The target was a PIN domain-containing protein from Cyanobacteriota: MKVVLDTNIFISGWLWDGRPDQILKLGEIGEINVCASEELLTELAITLSQKKFKLKLQSWGFEVHNLMDGIRNSVEIYSIPKRYFPELRDPNDGIILATAIASQADYIITGDRDLLTLENYENIPILTAIDFLNIYFPGI

The starting binder was a nanobody, numbered sequentially along its chain: QVQLQESGGGLVQAGGSLRLSCAASGNGFSINNAGWYRQAPGKEREFVAAIASFGSTEYADSVKGRFTISRDNAKNTVYLQMNSLKPEDTAVYYCASAFSGYWGQGTQVTVSS

Modelled complex:
């Protein structure tokens, strides 16, 4: 099962215990195949480098670059074409859709309301972490 | 109720090795982002090592090259392999989940000269 994670799923999974953290565990143990692109990973690294997140990481001994290295060794990275998504208010959300199309992902996991409002894109369902886990991993 | 249970502490001579374990249980909790901390008598609790989801690790400078943190996801357990132990490593060692505030009760490590 191939999934694309919004950058906020990674951040929430590292910084808070909860449903996003359970998604990251499934990716690490290979129960789901996490798919990314260089553009998505660049956005993630920029976001983690914001002062509020960087300080939380550093208070527990973590550095942004080391977290990013762990992801790169664990996810499947796809090349994405430059695409225009007129459905989206934020063009950065286009990186998630383009990554999902290029990887032929089975699901997109996000908390972003603009993406969730689409419900699916090109037959790729868009779900919250909670809904994805309740449907496919209900024993968790 | 989430519980973290440390084990593997004890008395060891300088230059020796110990392996600490931290088993997580309760409420379906998975220990993915975790750390080891230590507190010697009369001192502040200090960071020792941490492991994050997707396997990234960090170490305090005082333990680099001697200690190794690892995780067994199937056993929901985090380990600290401590080699080349020194008397200054004597402390109570605590396992913690990163950022969530769960802590174990601690396990004593005593390194004699």
């Amino acid at each position: 099962m191939k999934v694309v994670l919004d950058t906020n799923i990674f951040i929430s999974g590292w910084l808070w215990d909860g449903r996003p953290d359970q998604i990251l565990k499934l990716g690490e143990i290979g129960e789901i195949n996490v798919c990314a692109s260089e553009e998505l990973l660049t956005e993630l690294a920029i976001t983690l480098s914001q002062k509020k997140f960087k300080l939380k990481l550093q208070s527990w001994g973590f550095e942004v670059h080391n977290l990013m290295d762990g992801i790169r060794n664990s996810v499947e990275i796809y090349s994405i074409p430059k695409r225009y998504f007129p459905e989206l208010r934020d063009p950065n959300d286009g990186i998630i859709l383009a990554t999902a199309i290029a990887s032929q992902a089975d699901y997109i996991i996000t908390g972003d309301r603009d993406l969730l409002t689409l419900e699916n894109y090109e037959n790729i369902p868009i779900l919250t972490a909670i809904d994805f886990l309740n449907i496919y991993f209900p024993g968790i | 109720q989430v519980q973290l249970q440390e084990s593997g502490g004890g008395l060891v001579q300088a230059g020796g090795s110990l392996r600490l374990s931290c088993a997580a249980s309760g409420n379906g909790f998975s220990i993915n982002n975790a750390g080891w901390y230590r507190q010697a008598p009369g001192k502040e609790r200090e960071f020792v090592a941490a492991i994050a989801s997707f396997g990234s690790t960090e170490y305090a400078d005082s333990v680099k090259g001697r200690f190794t943190i690892s995780r067994d996801n199937a056993k929901n357990t985090v380990y600290l392999q401590m080699n080349s132990l020194k008397p200054e490593d004597t402390a109570v060692y605590y396992c913690a989940s990163a950022f969530s505030g769960y802590w174990g009760q601690g396990t004593q490590v005593t390194v004699s000269s």

The site was mostly helical, with a hydrophobic face around target Trp14, Trp60, Phe62 and Leu67 and a charged edge of Asp17, Asp21, Lys25 and Glu28. The binder's CDR1 met that edge, CDR2 set Phe54 between target Leu24 and Ile71, and CDR3 and the framework surrounded target Trp60. All structures and binding effects were computed, not measured.

The first variant, Phe54Asn, Ser56Asn and Ala96Phe, was strongly disfavored by the calculation. It gave no reliable pose. Replacing the ring beside target Phe10, Leu24 and Ile71 with a small amide plausibly sacrificed hydrophobic burial, though the other changes may have contributed.

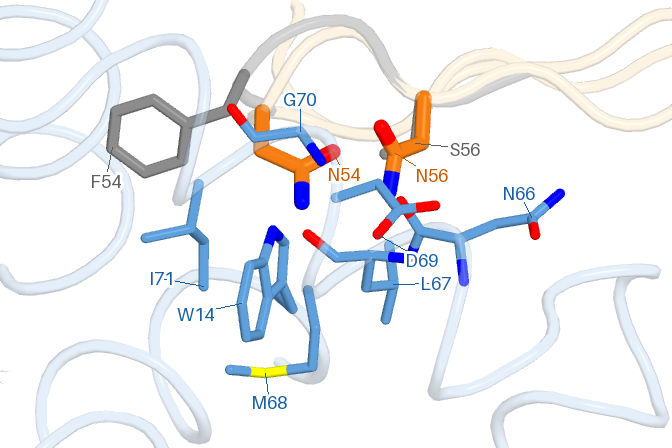
Phe54Asn and Ser56Asn are laid onto the earlier pose, with old side chains gray, new ones orange and target residues, including Trp14, Asn66 and Leu67, blue. Throughout, dashed lines are the polar contacts of just the one model drawn; only those that persist from model to model count as bonds in the text.

Phe29Met, Glu58Gln and Ala96Ile came out ahead of the start in the prediction and were carried forward. Gln58 kept the hydrogen bond to target Asn66 and added one to the Gly61 backbone, as an amide can donate where a carboxylate cannot. Ile96 offered target Trp60 more nonpolar surface, while Met29 let go of target Asp17. No single change could be credited.

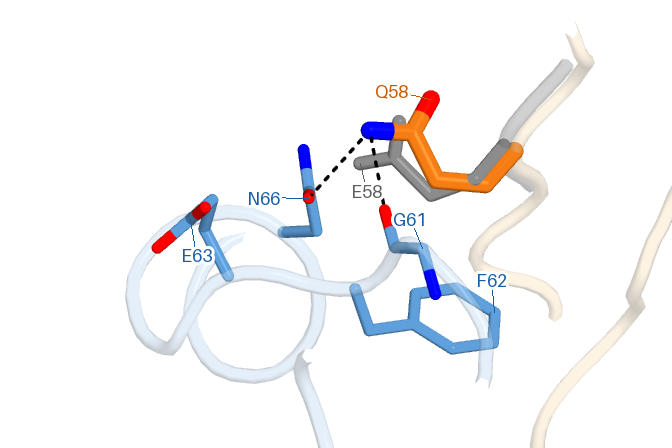
Glu58Gln is shown beside target Gly61, Phe62 and Asn66.

Asn33His, Ile96Phe and Ser100Thr fell far behind the best design so far in the prediction. His33 still lay against target Trp14 but lost the hydrogen bonds to Asp21 and the Gly13 backbone. Phe96 stayed on target Trp60, possibly crowding it, and Thr100 reached target Asp17.

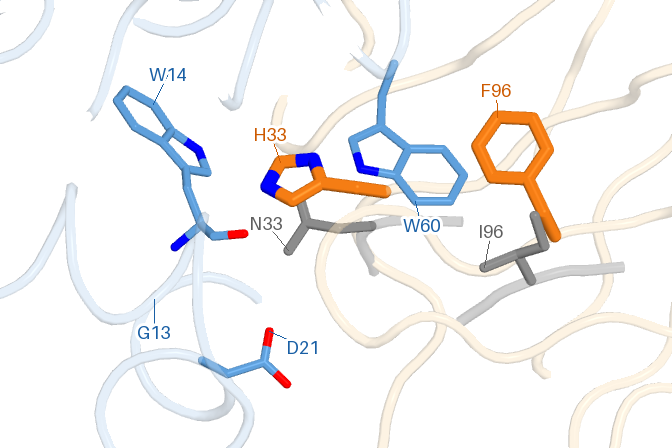
Asn33His and Ile96Phe appear with target Gly13, Trp14, Asp21 and Trp60.

Asn32Ile, Ser53Lys and Ser100Arg were expected to reduce affinity greatly. The binder's placement became uncertain. Isoleucine cannot reproduce Asn32's side-chain hydrogen bonding to target Asp21, which may have mattered.

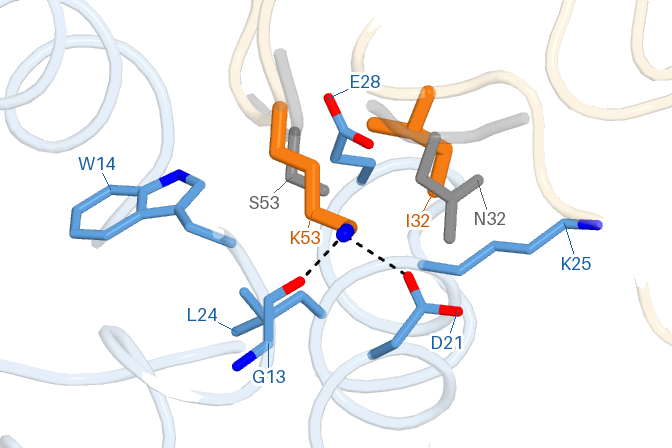
Ser53Lys and Asn32Ile are drawn with target Asp21, Leu24 and Lys25.

Ser30Asn, Ala50Asp and Gly55Ala were heavily disfavored by the calculation. Asp50 put a carboxylate against target Phe62, probably at a cost in desolvation. Asn30 lost the serine's hydrogen bond to target Asp21, while Ala55 picked up target Leu67.

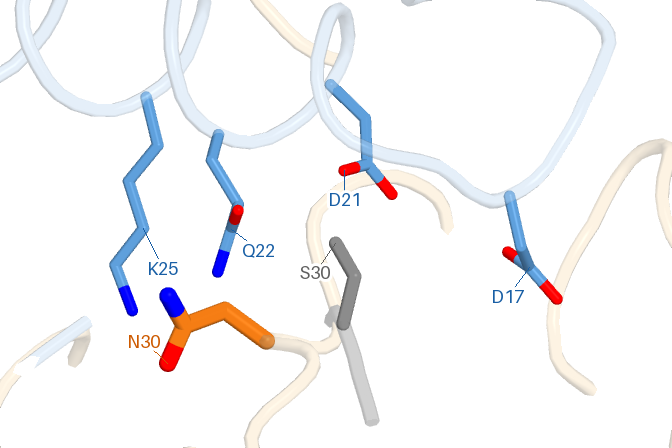
Ser30Asn is shown near target Asp21, Gln22 and Lys25.

With Asn32Glu, Asn33Thr, Gly35Tyr and Ser56Tyr, predicted affinity dropped sharply. No dependable complex emerged. Glu32 may have repelled target Asp21, which both asparagines had bonded, and the tyrosines may have lacked room near target Trp60 and Leu67.

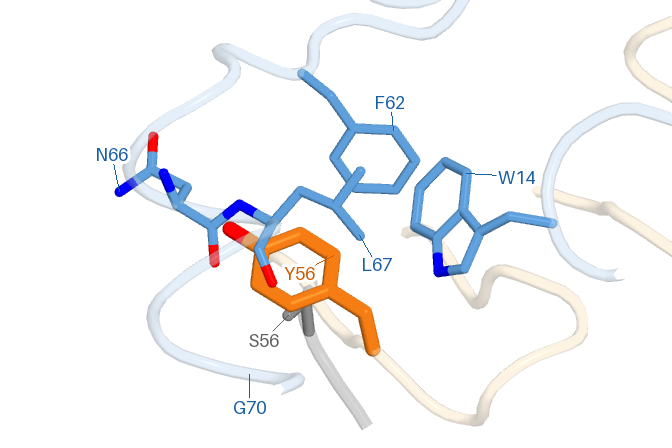
Ser56Tyr appears with target Phe62, Asn66 and Leu67.

Gly28Pro, Phe54Leu and Phe99Leu came out far behind in the prediction. The pose was unresolved, so the cause remained unclear. Leucine might have underfilled the space Phe54 occupied, or proline might have strained CDR1.

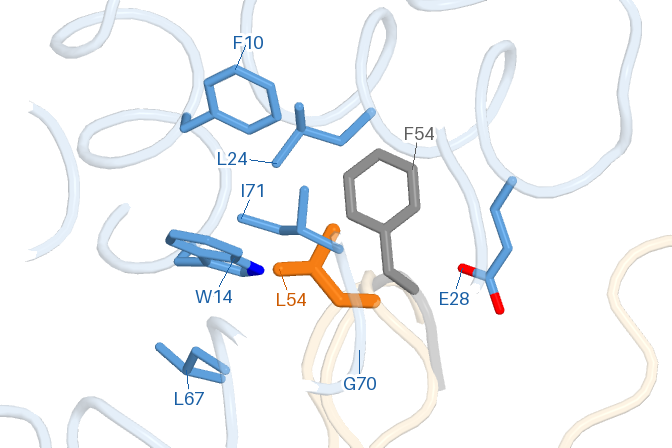
Phe54Leu is laid onto the earlier pose among target Phe10, Leu24 and Ile71.

Asn32Trp, Gly55Lys and Ser56Trp were expected to weaken binding substantially. The model could not place this variant with confidence. Bulky indoles replaced small residues that had hydrogen-bonded to target Asp21 and the backbone of Asn66 and Gly70, suggesting a poor steric fit.

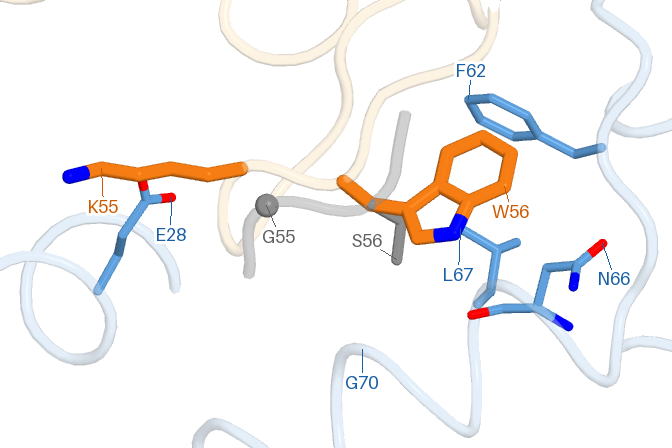
Ser56Trp and Gly55Lys are shown with target Glu28, Asn66 and Leu67.

For Ser53Met, Phe54Tyr and Phe99Ile, the calculation was strongly unfavorable. Again there was no trustworthy pose to read. One possibility was that the tyrosine hydroxyl did not suit the largely nonpolar recess by target Leu24.

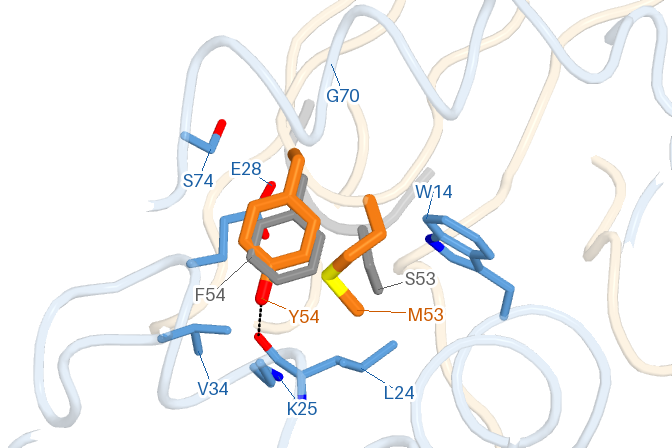
Phe54Tyr and Ser53Met are drawn with target Leu24, Glu28 and Ser74.

Gly28Ile, Gln58Arg, Phe99Ile and Tyr102Asp came out about level in the prediction and were not kept. Ile99 traded target Trp14, Leu15 and Trp60 for Trp16 and Asp17, and Arg58 held only the bond to target Gly61. Ile28 and Asp102 made no lasting contact. New packing elsewhere, including binder Asn33 against target Trp60, may have compensated.

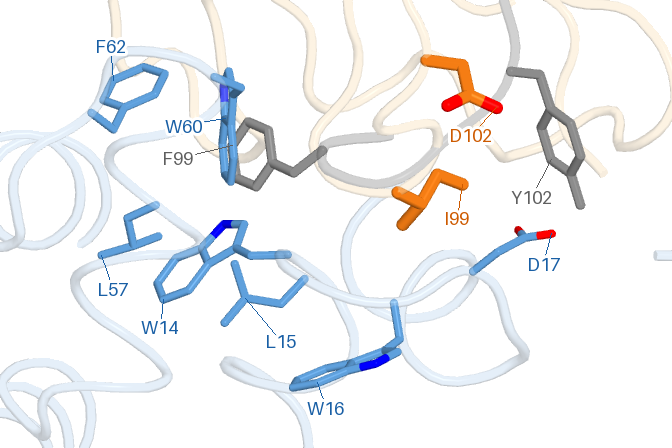
Phe99Ile and Tyr102Asp appear with target Leu15, Trp16, Asp17 and Trp60.

Ser30Gly, Ala52Ser, Ala98Arg and Phe99Leu were strongly disfavored by the calculation, even though Arg98 formed salt bridges with target Asp17 and Asp21. Gly30 gave up a hydrogen bond to target Asp21, Leu99 lost target Trp14, and Ser52 brought a hydroxyl to target Phe62. The ion pairs apparently did not outweigh these costs.

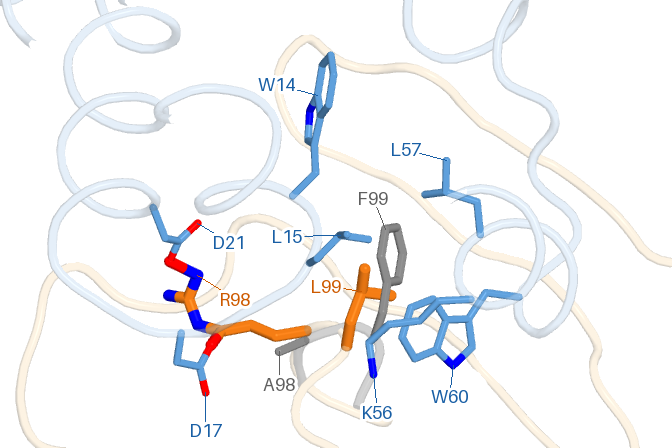
Phe99Leu and Ala98Arg are shown with target Leu15, Asp17, Asp21 and Trp60.

Ser53Asn, Phe54Met and Gly55Lys came out behind in the prediction. Asn53 gained hydrogen bonds to target Gly13 and Asp21, and Lys55 rested against target Glu28. Met54, however, lost the ring's packing with target Phe10, Leu24 and Ile71, which probably mattered more.

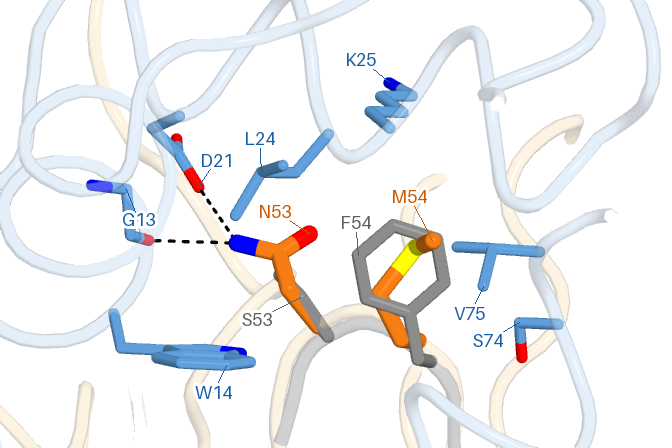
Phe54Met and Ser53Asn are drawn with target Gly13, Asp21, Leu24 and Ser74.

Ser30Thr, Phe99Ile and Ser100Trp brought a large fall in expected affinity. Trp100 lay across target Leu15, Trp16 and Lys56, while Ile99 kept target Trp60 but left Trp14 and Leu15. Thr30 no longer bonded target Asp21. Since Ile99 had been tolerated once, its companions or the combination seemed the likelier cause.

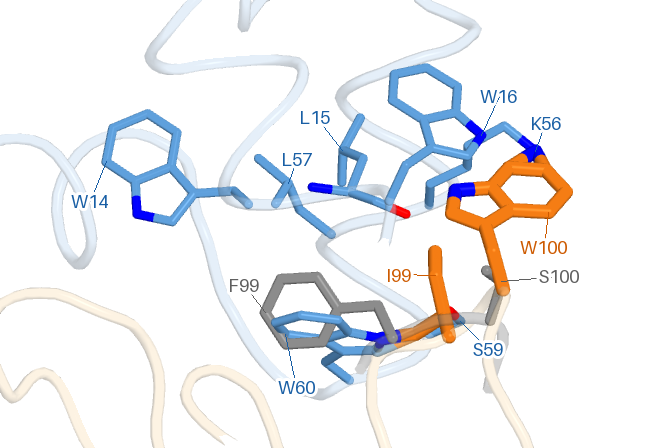
Phe99Ile and Ser100Trp appear with target Leu15, Trp16, Lys56 and Trp60.

Ala50Phe, Ser56Tyr and Ala98Pro trailed far behind in the prediction. No convincing binding mode was found. The new rings may have crowded target Phe62 and Leu67, and proline may have distorted CDR3.

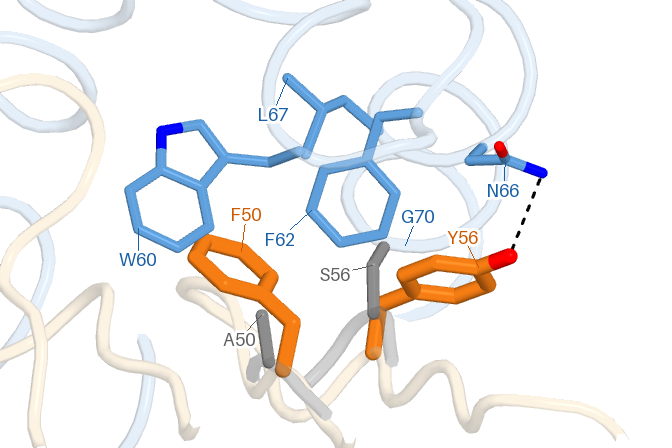
Ser56Tyr and Ala50Phe are shown with target Trp60, Phe62 and Leu67.

Gly55Asn, Ser56Ile and Ser100Gly were favored by the calculation and joined the best design so far. Ile56 gave up hydrogen bonds to the target backbone and packed against Leu67 and Gly70, suggesting that this surface suited a compact aliphatic group. Asn55 only grazed target Glu28, and Gly100 had no stable partner. Binder Asn33, Ala34 and Ala52 all gained contact with target Trp60, so a shift in seating may have helped too.

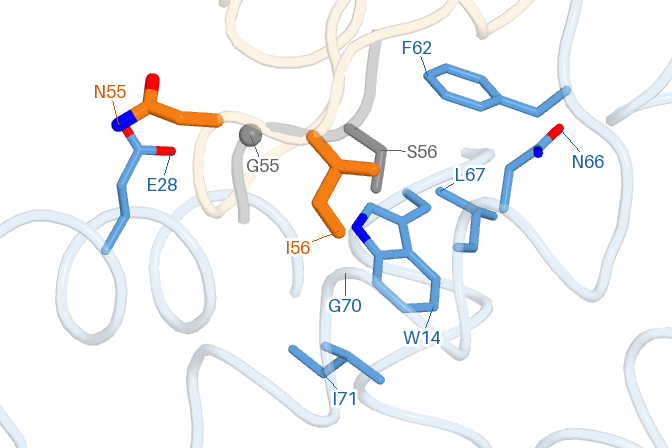
Ser56Ile and Gly55Asn are drawn with target Glu28, Leu67 and Gly70.

Met29Tyr, Ala52Ile, Ser53His and Gly101Lys were expected to enhance affinity further and were kept. Ile52 extended beyond target Trp60 and Phe62 to Trp14 and Leu67, presumably filling hydrophobic space. His53, both flat and polar, lay against target Trp14, Leu24 and Lys25 while hydrogen-bonding to Asp21 and Glu28. Lys101 formed a new salt bridge with target Asp17, against which Tyr29 also settled. Their separate contributions were unknown.

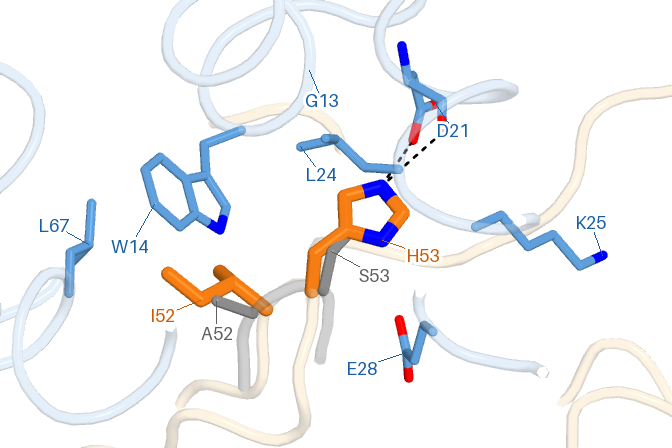
Ser53His and Ala52Ile appear with target Trp14, Asp21, Glu28 and Leu67.

That variant was the best overall, far ahead of the start in the prediction and with a confidently modelled interface: QVQLQESGGGLVQAGGSLRLSCAASGNGYSINNAGWYRQAPGKEREFVAAIIHFNITQYADSVKGRFTISRDNAKNTVYLQMNSLKPEDTAVYYCISAFGKYWGQGTQVTVSS

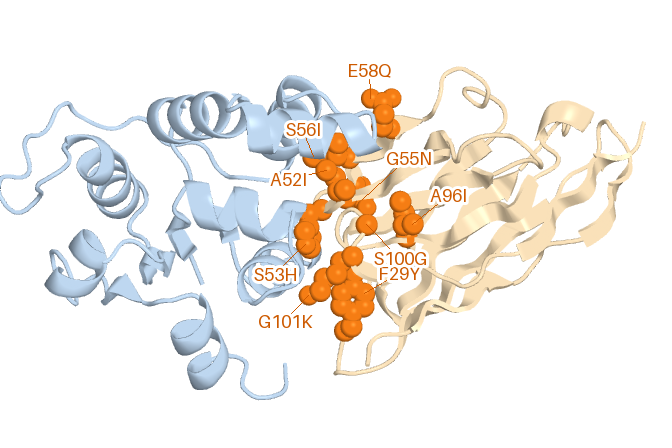
The whole final complex is shown with the target pale blue, the binder pale orange and side chains that differ from the start as orange spheres.

The predictions favored a binder that covered the target's hydrophobic face with closely fitting nonpolar groups, although every change was tested alongside others. On the binder, that meant Phe54 beside target Leu24, isoleucines at 52 and 56 over target Phe62 and Leu67, and Ile96 and Phe99 with framework Tyr37 and Phe47 around target Trp60. They favored polar partners for the target's charged edge and exposed backbone: Ser30, Asn32, Asn33, His53 and Gln58, with Lys101 facing target Asp17.

They disfavored variants that replaced binder Phe54, Asn32 or Asn33, put aromatic rings at 50, 56 or 96, or set a carboxylate at 50 against target Phe62. Extra hydrogen bonds and salt bridges were favored where hydrophobic packing was preserved, and did not rescue variants that gave it up.